Substitutions in a minibinder against biofilm growth-associated repressor

The target was biofilm growth-associated repressor: MVTETPLEKPLDIGEIPLPAMEKRATEVAILLKTLAHPARLMLACTLAQGEFSVGELEAKLDIRQPTLSQQLGVLREAGIVDTRREAKQIFYRLAEDKAARLIEALYAIFCAPEENL

The starting design was a minibinder of 67 residues: SPLSPEDLARDFALYEGLPVGAAEVADELEAASSGEERLEAMVEGLKIADRHVRRRLAEVRRRRRRQ

Co-folded model of the target and the binder:
């Protein structure tokens, strides 16, 4: 093949194998729907900055218990955040795979300097 | 060098959905005068992005049924 096109352009739905596109698009749609909620979006944007315990999140955000734990649970069930236990505390962070890439893109596009959130 | 099918699908929302959503709420983001207003515009942008991705997913499913 003598193609000269080294640049990759934005993805077109017709170029992607249909089974792989359908599966990943469904997963991405679930992530978008889960994040389209004020408390959950705030939590995800905060966790893009680092790993935090529930107490630290409560101190940083205007989200009180039990709502804070409930929304973190929804994020964990959707695969957006992971937990790590250390002694008597549970720490939350963004999951390392597709959720992290989506949140980084969200943060770059929607979240300006930190004073905006 | 070519993106895997998994990488292509993962980038779908980044290259089509999120930019569409961001464009639709750009005026609201620029006009926002508080963190709350900005957050609400972002949530609306995500709802629009979700709708876009689901619309494109329906197109994929329609083509797959024809194959």
């Amino acid at each position: 093949m003598v193609t000269e096109t080294p640049l990759e352009k934005p993805l077109d739905i017709g170029e992607i194998p249909l089974p792989a596109m359908e599966k990943r698009a469904t997963e991405v749609a679930i992530l978008l729907k889960t994040l389209a909620h004020p408390a959950r979006l705030m939590l995800a944007c905060t966790l893009a900055q680092g790993e935090f315990s529930v107490g630290e999140l409560e101190a940083k955000l205007d989200i009180r218990q039990p709502t804070l734990s409930q929304q973190l649970g929804v994020l964990r069930e959707a695969g957006i955040v992971d937990t790590r236990r250390e002694a008597k505390q549970i720490f939350y962070r963004l999951a390392e795979d597709k959720a992290a890439r989506l949140i980084e893109a969200l943060y770059a596009i929607f979240c300006a300097p930190e004073e905006n959130l | 060098s070519p993106l895997s099918p998994e990488d292509l699908a993962r980038d779908f929302a980044l290259y089509e959905g999120l930019p569409v959503g961001a464009a639709e709420v750009a005026d609201e983001l620029e006009a926002a005068s508080s963190g709350e207003e900005r957050l609400e515009a972002m949530v609306e942008g995500l709802k629009i992005a979700d709708r876009h991705v689901r619309r494109r997913l329906a197109e994929v499913r329609r083509r797959r049924r024809r194959q």

The site was largely helical. The binder's second helix ran from target Leu18 and Glu22, past Ala29, Leu32 and Lys33, to a nonpolar patch around Pro38 and Leu41. Its first helix met target Leu102, Ala105 and Phe110. All structures and outcomes described here were computed, and none was measured. Each trial altered the best design so far, called the template.

The first trial combined L39E and K47E. Binder Leu39 had rested on target Pro38, Leu41 and Met42, while Lys47 only grazed target Ala36. The prediction placed the variant far below the template, with no reliable pose. A charge on that nonpolar patch was a likely cause, although the two substitutions were not separated.

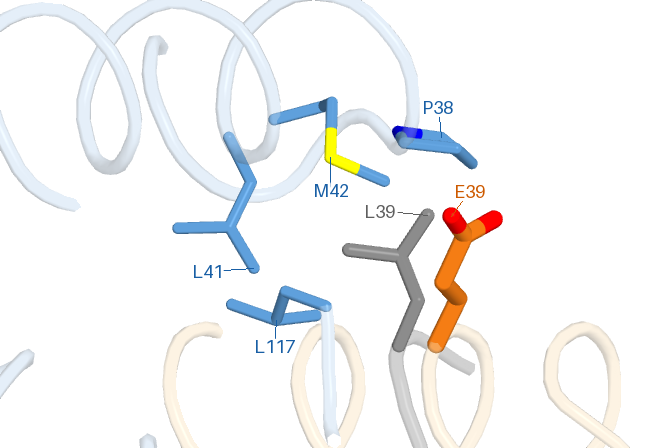
L39E laid onto the earlier pose near target Pro38, Leu41 and Met42, with the old side chain gray, the new one orange and target residues blue. Each close-up shows one of several predicted models, with close polar atoms joined by dashes; the text follows the consensus of the predictions, so the two can differ.

The second trial made D50E, where binder Asp50 had touched target Lys33. The variant was predicted to bind far better and became the template. Glu50 reached target Leu32 as well as Lys33, and the pose shifted, bringing binder Val53 against target Val28. The extra methylene group probably helped the side chain lie along the target helix.

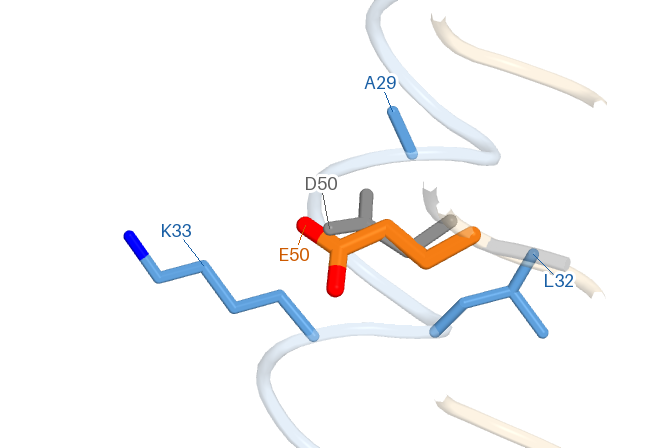
D50E beside target Ala29, Leu32 and Lys33.

The third trial, E50T, replaced that glutamate lying against target Leu32 and Lys33. The modelled interface was worse than the template's. In a shifted pose, Thr50 formed a hydrogen bond to the backbone of Lys33 but missed Leu32. The new bond apparently did not compensate for a shorter, uncharged side chain.

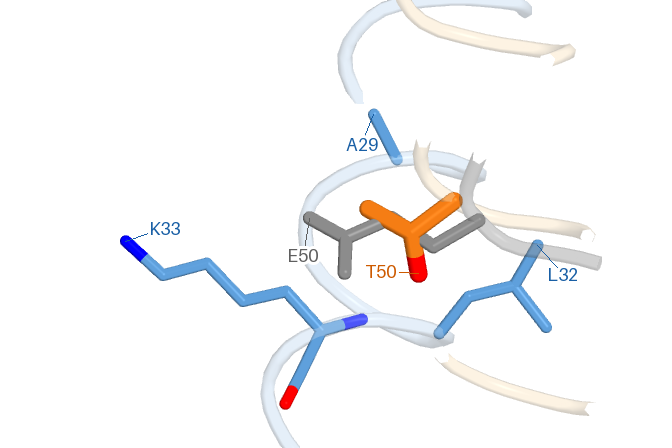
E50T beside target Ala29, Leu32 and Lys33.

The fourth trial made V53S. Binder Val53 had sat among target Ala25, Val28, Ala29 and Leu32. Following the substitution, predicted binding was impaired. The pose moved, and Ser53 only brushed Leu32, suggesting that a small polar residue covered this hydrophobic surface poorly.

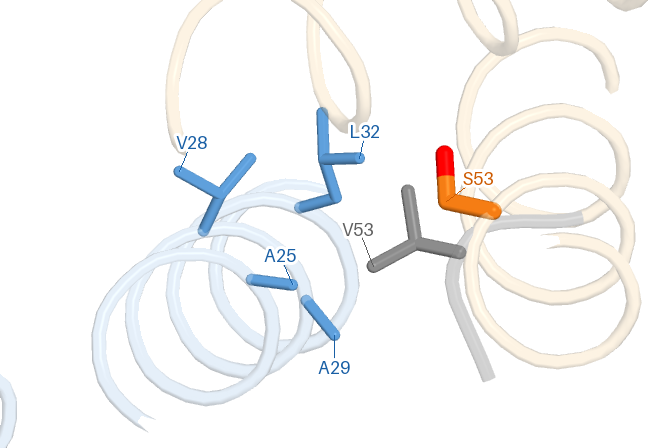
V53S with target Ala25, Val28, Ala29 and Leu32.

The fifth trial, E16D, shortened a binder glutamate that had touched target Ile13. The computed interaction kept about the same strength, and the substitution was not retained. Asp16 met target Arg24 and formed a salt bridge with Lys98, but in the altered pose binder Glu50 left target Leu32. Gains and losses may have cancelled.

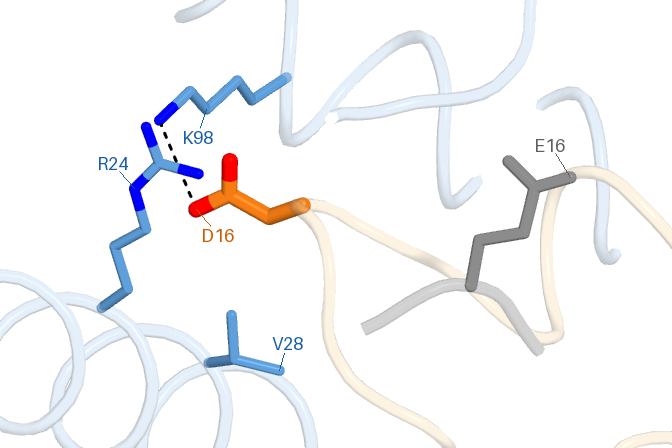
E16D near target Arg24, Val28 and Lys98, with the old binder laid onto the new pose.

The sixth trial paired R10F with A58K. Neither original residue had a steady target contact in the template. Predicted affinity rose greatly, and both substitutions were carried forward. Phe10 settled against target Arg24, Val28, Leu31 and Lys98, while Lys58 found no lasting partner. The pose shifted, and binder Asp7 gained a salt bridge to target Arg101. An aromatic ring plausibly suited this hydrophobic patch with its positive rim better than arginine had, though this trial alone could not apportion the gain.

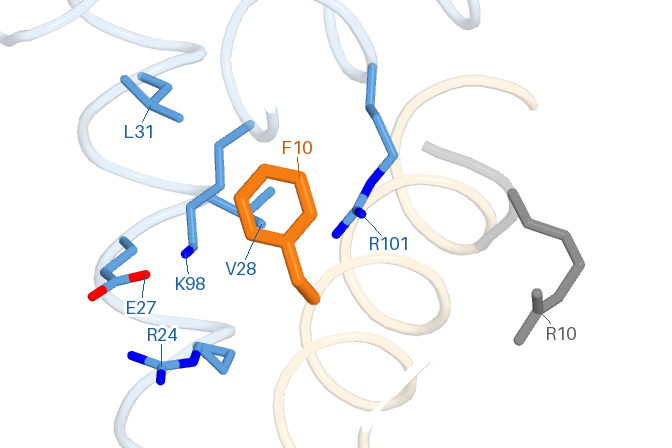
R10F near target Arg24, Val28, Leu31 and Lys98, with the old binder laid onto the new pose.

The seventh trial made L18T. Binder Leu18 had contacted target Leu32, Ala105, Ile109 and Phe110. The calculation ranked the variant far below the template. Thr18 held no steady contact, and binder Leu14 and Tyr15 both lost target Ala105. Threonine was probably too short and polar to span this surface between two target helices.

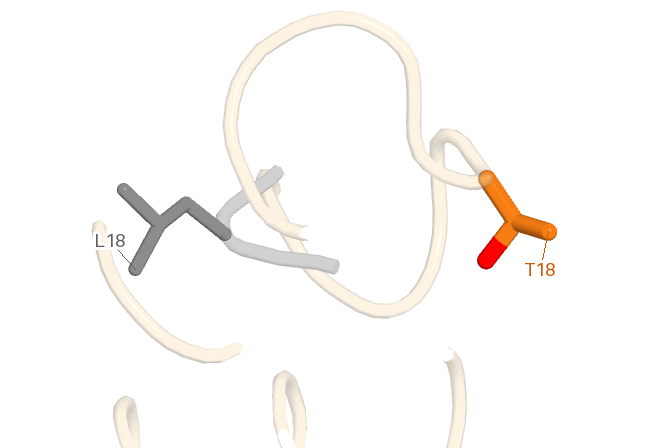
L18T with the old binder laid onto the new pose and no target residue near enough to draw.

The eighth trial combined R38E and K47Y. Binder Arg38 had lightly touched target Phe110 and Cys111, as Lys47 had target Ala36. The variant was expected to bind far worse, and no dependable pose emerged. Such slight contacts did not explain so large a loss. Repulsion between Glu38 and the acidic end of the target was one possibility, and poor accommodation of the tyrosine another.

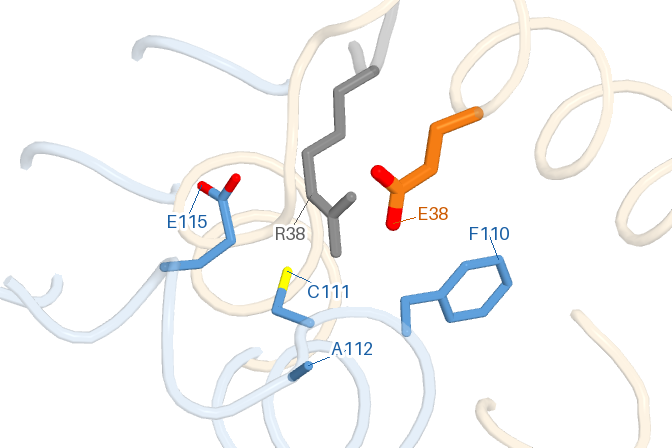
R38E laid onto the earlier pose near target Phe110, Cys111 and Glu115.

The ninth trial made L3I and E50I. Binder Leu3 lay in a loop without a steady partner, whereas Glu50 had lain along target Ala29, Leu32 and Lys33. The predicted interface was far worse than the template's, and the binder could not be placed with confidence. Isoleucine, branched near the backbone like threonine, may have lacked the reach of glutamate, but an effect of L3I could not be excluded.

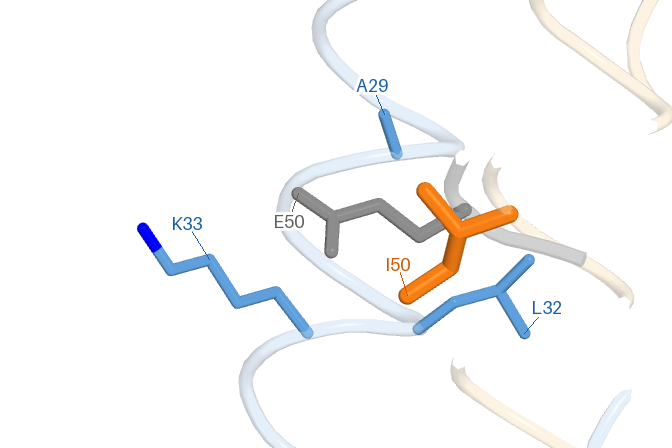
E50I beside target Ala29, Leu32 and Lys33.

The tenth trial paired A9S with R61M. Binder Ala9 had fitted against target Ala20, Met21 and Arg24, and Arg61 had formed a salt bridge with target Glu22. After these substitutions, the modelled complex showed weaker binding. Ser9 kept only Arg24, while Met61 touched target Leu18 and Glu22 without pairing charges. Either the reduced packing or the missing salt bridge could have been responsible.

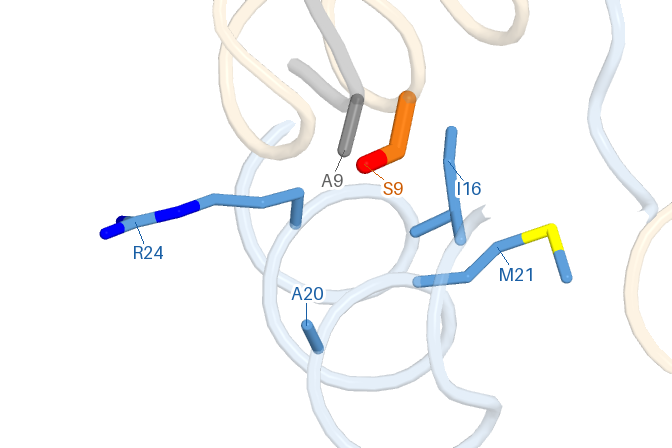
A9S with target Ile16, Ala20, Met21 and Arg24.

The eleventh trial, V43A, trimmed a binder valine resting on target Ala36, His37 and Pro38. The interaction roughly held its predicted strength, and the template stayed as it was. Ala43 reached the same residues, so the additional bulk of valine appeared dispensable.

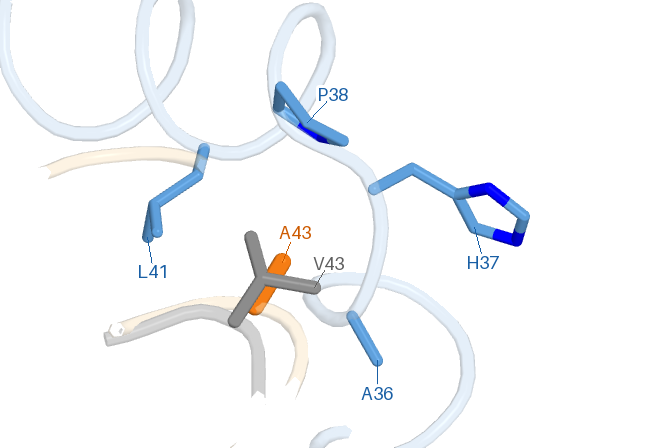
V43A beside target Ala36, His37 and Pro38.

The twelfth trial combined L18F and E50Q. Binder Leu18 had met target Leu32, Ala105, Ile109 and Phe110, and Glu50 had met target Ala29, Leu32 and Lys33. Computed affinity fell steeply. Phe18 gained target Leu102 and Leu106 but lost Phe110, binder Tyr15 left target Ala105 and Ile109, and Gln50 kept the glutamate's partners. The larger ring may have disturbed neighbouring packing, or the charge at position 50 may have mattered.

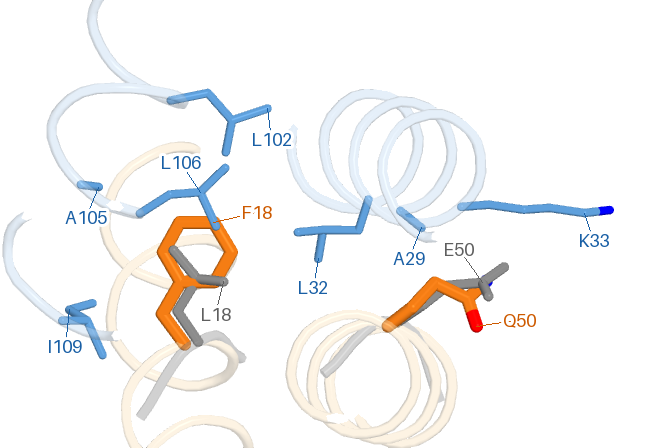
L18F and E50Q with target Ala29, Leu32, Lys33, Leu102, Ala105, Leu106 and Ile109.

The thirteenth trial made R38F and V53A. Binder Arg38 had skimmed target Phe110 and Cys111, while Val53 had covered target Ala25, Val28 and Ala29. The prediction put the pair below the template. Phe38 leaned on Cys111, and Ala53 retained only Ala29. As with serine, a smaller residue at position 53 seemed to leave hydrophobic surface uncovered, although R38F might also have contributed.

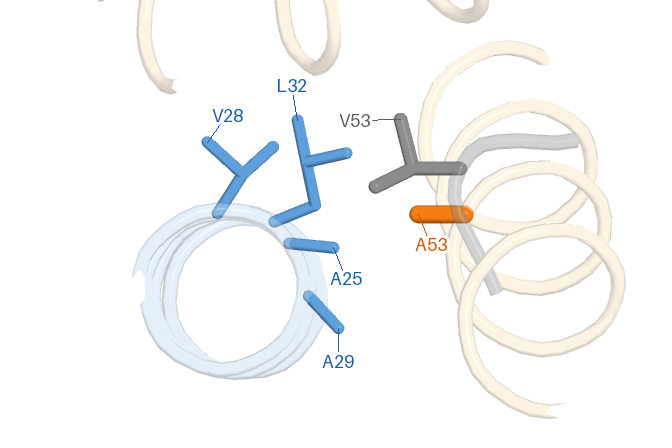
V53A with target Ala25, Val28, Ala29 and Leu32.

The fourteenth trial paired F10H with E50D. Binder Phe10 had lain among target Arg24, Val28, Leu31 and Lys98, and Glu50 along target Ala29, Leu32 and Lys33. This variant was predicted to bind far worse. His10 kept only Val28, and Asp50 only Lys33. Aspartate had already proved less favourable here, and the smaller, more polar ring probably added to the loss.

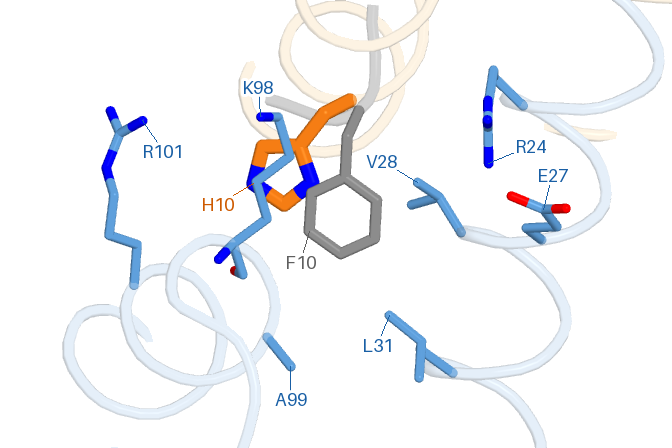
F10H near target Arg24, Val28, Leu31 and Lys98.

The fifteenth trial combined F12G and R54E. Binder Phe12 had just reached target Ile16, and Arg54 had rested on target Ala29. The computed interface was about equal to the template's, and neither substitution was kept. Gly12 grazed target Leu11 and Ile13, while Glu54 still met Ala29. Neither the ring nor the positive charge appeared essential.

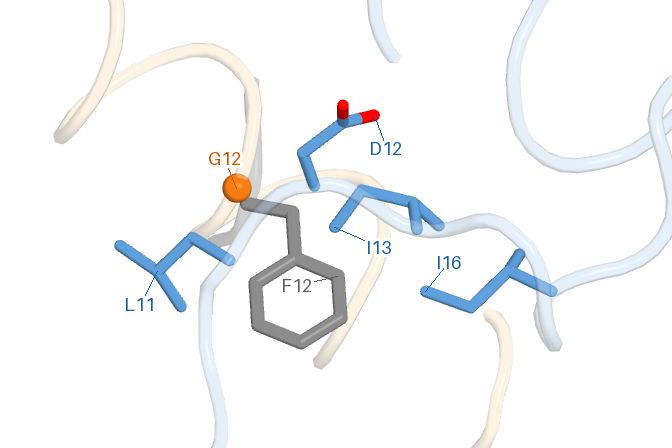
F12G near target Leu11, Ile13 and Ile16.

The sixteenth trial made F10T alone, replacing the binder ring that touched target Arg24, Val28, Leu31 and Lys98. Following this change, predicted binding was severely impaired. Thr10 made no stable contact, and the salt bridge from binder Asp7 to target Arg101 disappeared. Because binder Lys58 was still present, the result isolated the importance of Phe10, which probably anchored this end of the first helix.

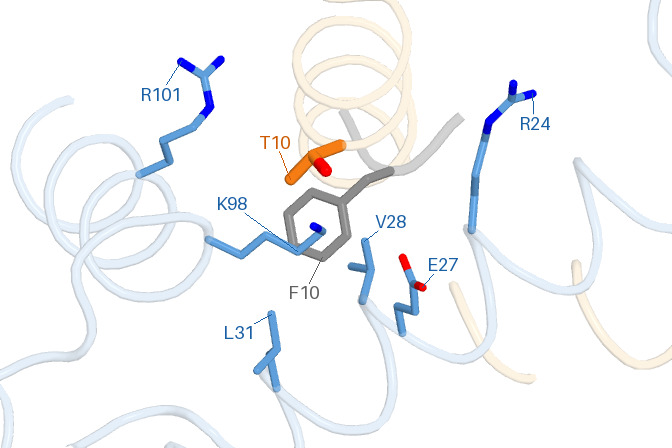
F10T near target Arg24, Val28, Leu31, Lys98 and Arg101.

The seventeenth trial paired P19Y with R56T. Binder Pro19 had contacted target Ile109, and Arg56 had scarcely reached target Ile13. The modelled interaction gained strength, and both substitutions entered the template. Tyr19 stayed on Ile109 and Thr56 brushed target Met21, while binder Leu14 and Leu57 gained target Val28 and Ala25, respectively. Removing a proline may have steadied the first helix, but the contacts did not show which substitution helped.

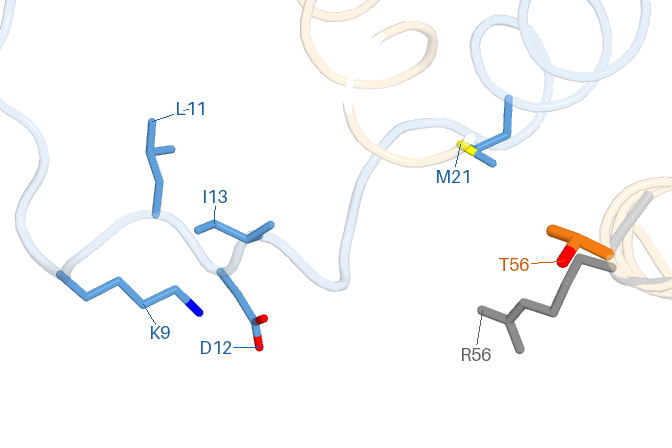
R56T near target Leu11, Ile13 and Met21.

The eighteenth trial made L8M, where binder Leu8 had lain against target Ile16. Predicted affinity was about unchanged, and leucine was retained. Met8 touched the same residue, suggesting that either nonpolar chain could serve.

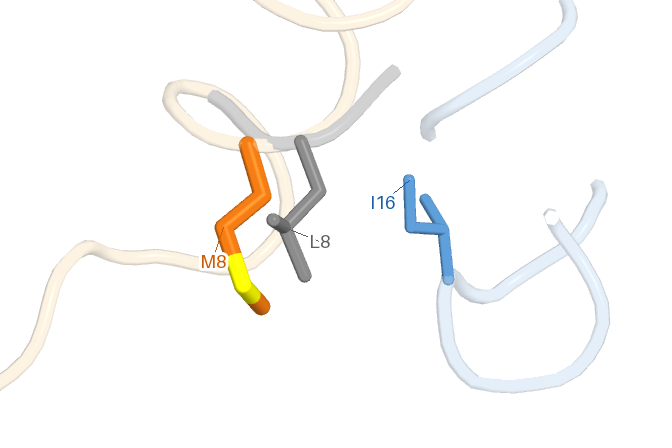
L8M beside target Ile16.

The best design came from the seventeenth trial and carried R10F, P19Y, D50E, R56T and A58K: SPLSPEDLAFDFALYEGLYVGAAEVADELEAASSGEERLEAMVEGLKIAERHVRRTLKEVRRRRRRQ

It was predicted to bind far better than the starting design, and its interface was modelled with confidence.

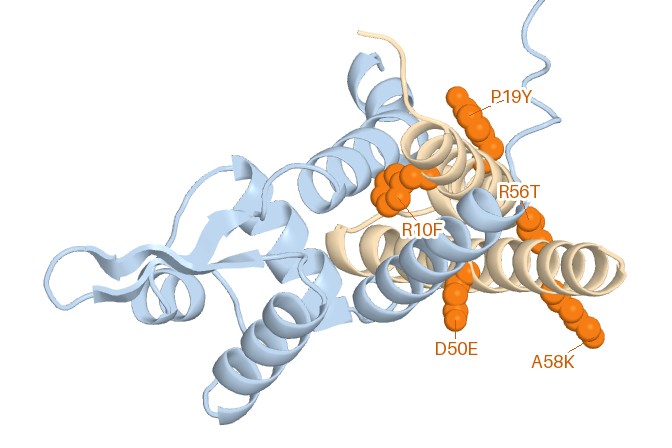
The final complex, with the target pale blue, the binder pale orange and side chains that differ from the start as orange spheres.

Overall, the predictions favoured a binder that engaged the target with both helices. On the first, they favoured a large hydrophobic ring at position 10, against target Val28 and Leu31, and leucine at position 18, against target Ala105, Ile109 and Phe110. On the second, they favoured the long acidic chain of Glu50 beside target Leu32 and Lys33, and the nonpolar bulk of Val53 over target Ala25, Val28 and Ala29. Evidence from paired substitutions, which was less certain, supported keeping binder Leu39 on its nonpolar patch, a small Ala9, Arg38 near target Glu114, Arg61 paired with target Glu22, and Tyr19 together with Thr56.

Binder positions 8, 12, 16, 43 and 54 tolerated the changes tried. The predictions disfavoured small polar residues at positions 10, 18 and 53, shorter side chains at position 50, and probably a charge at position 39.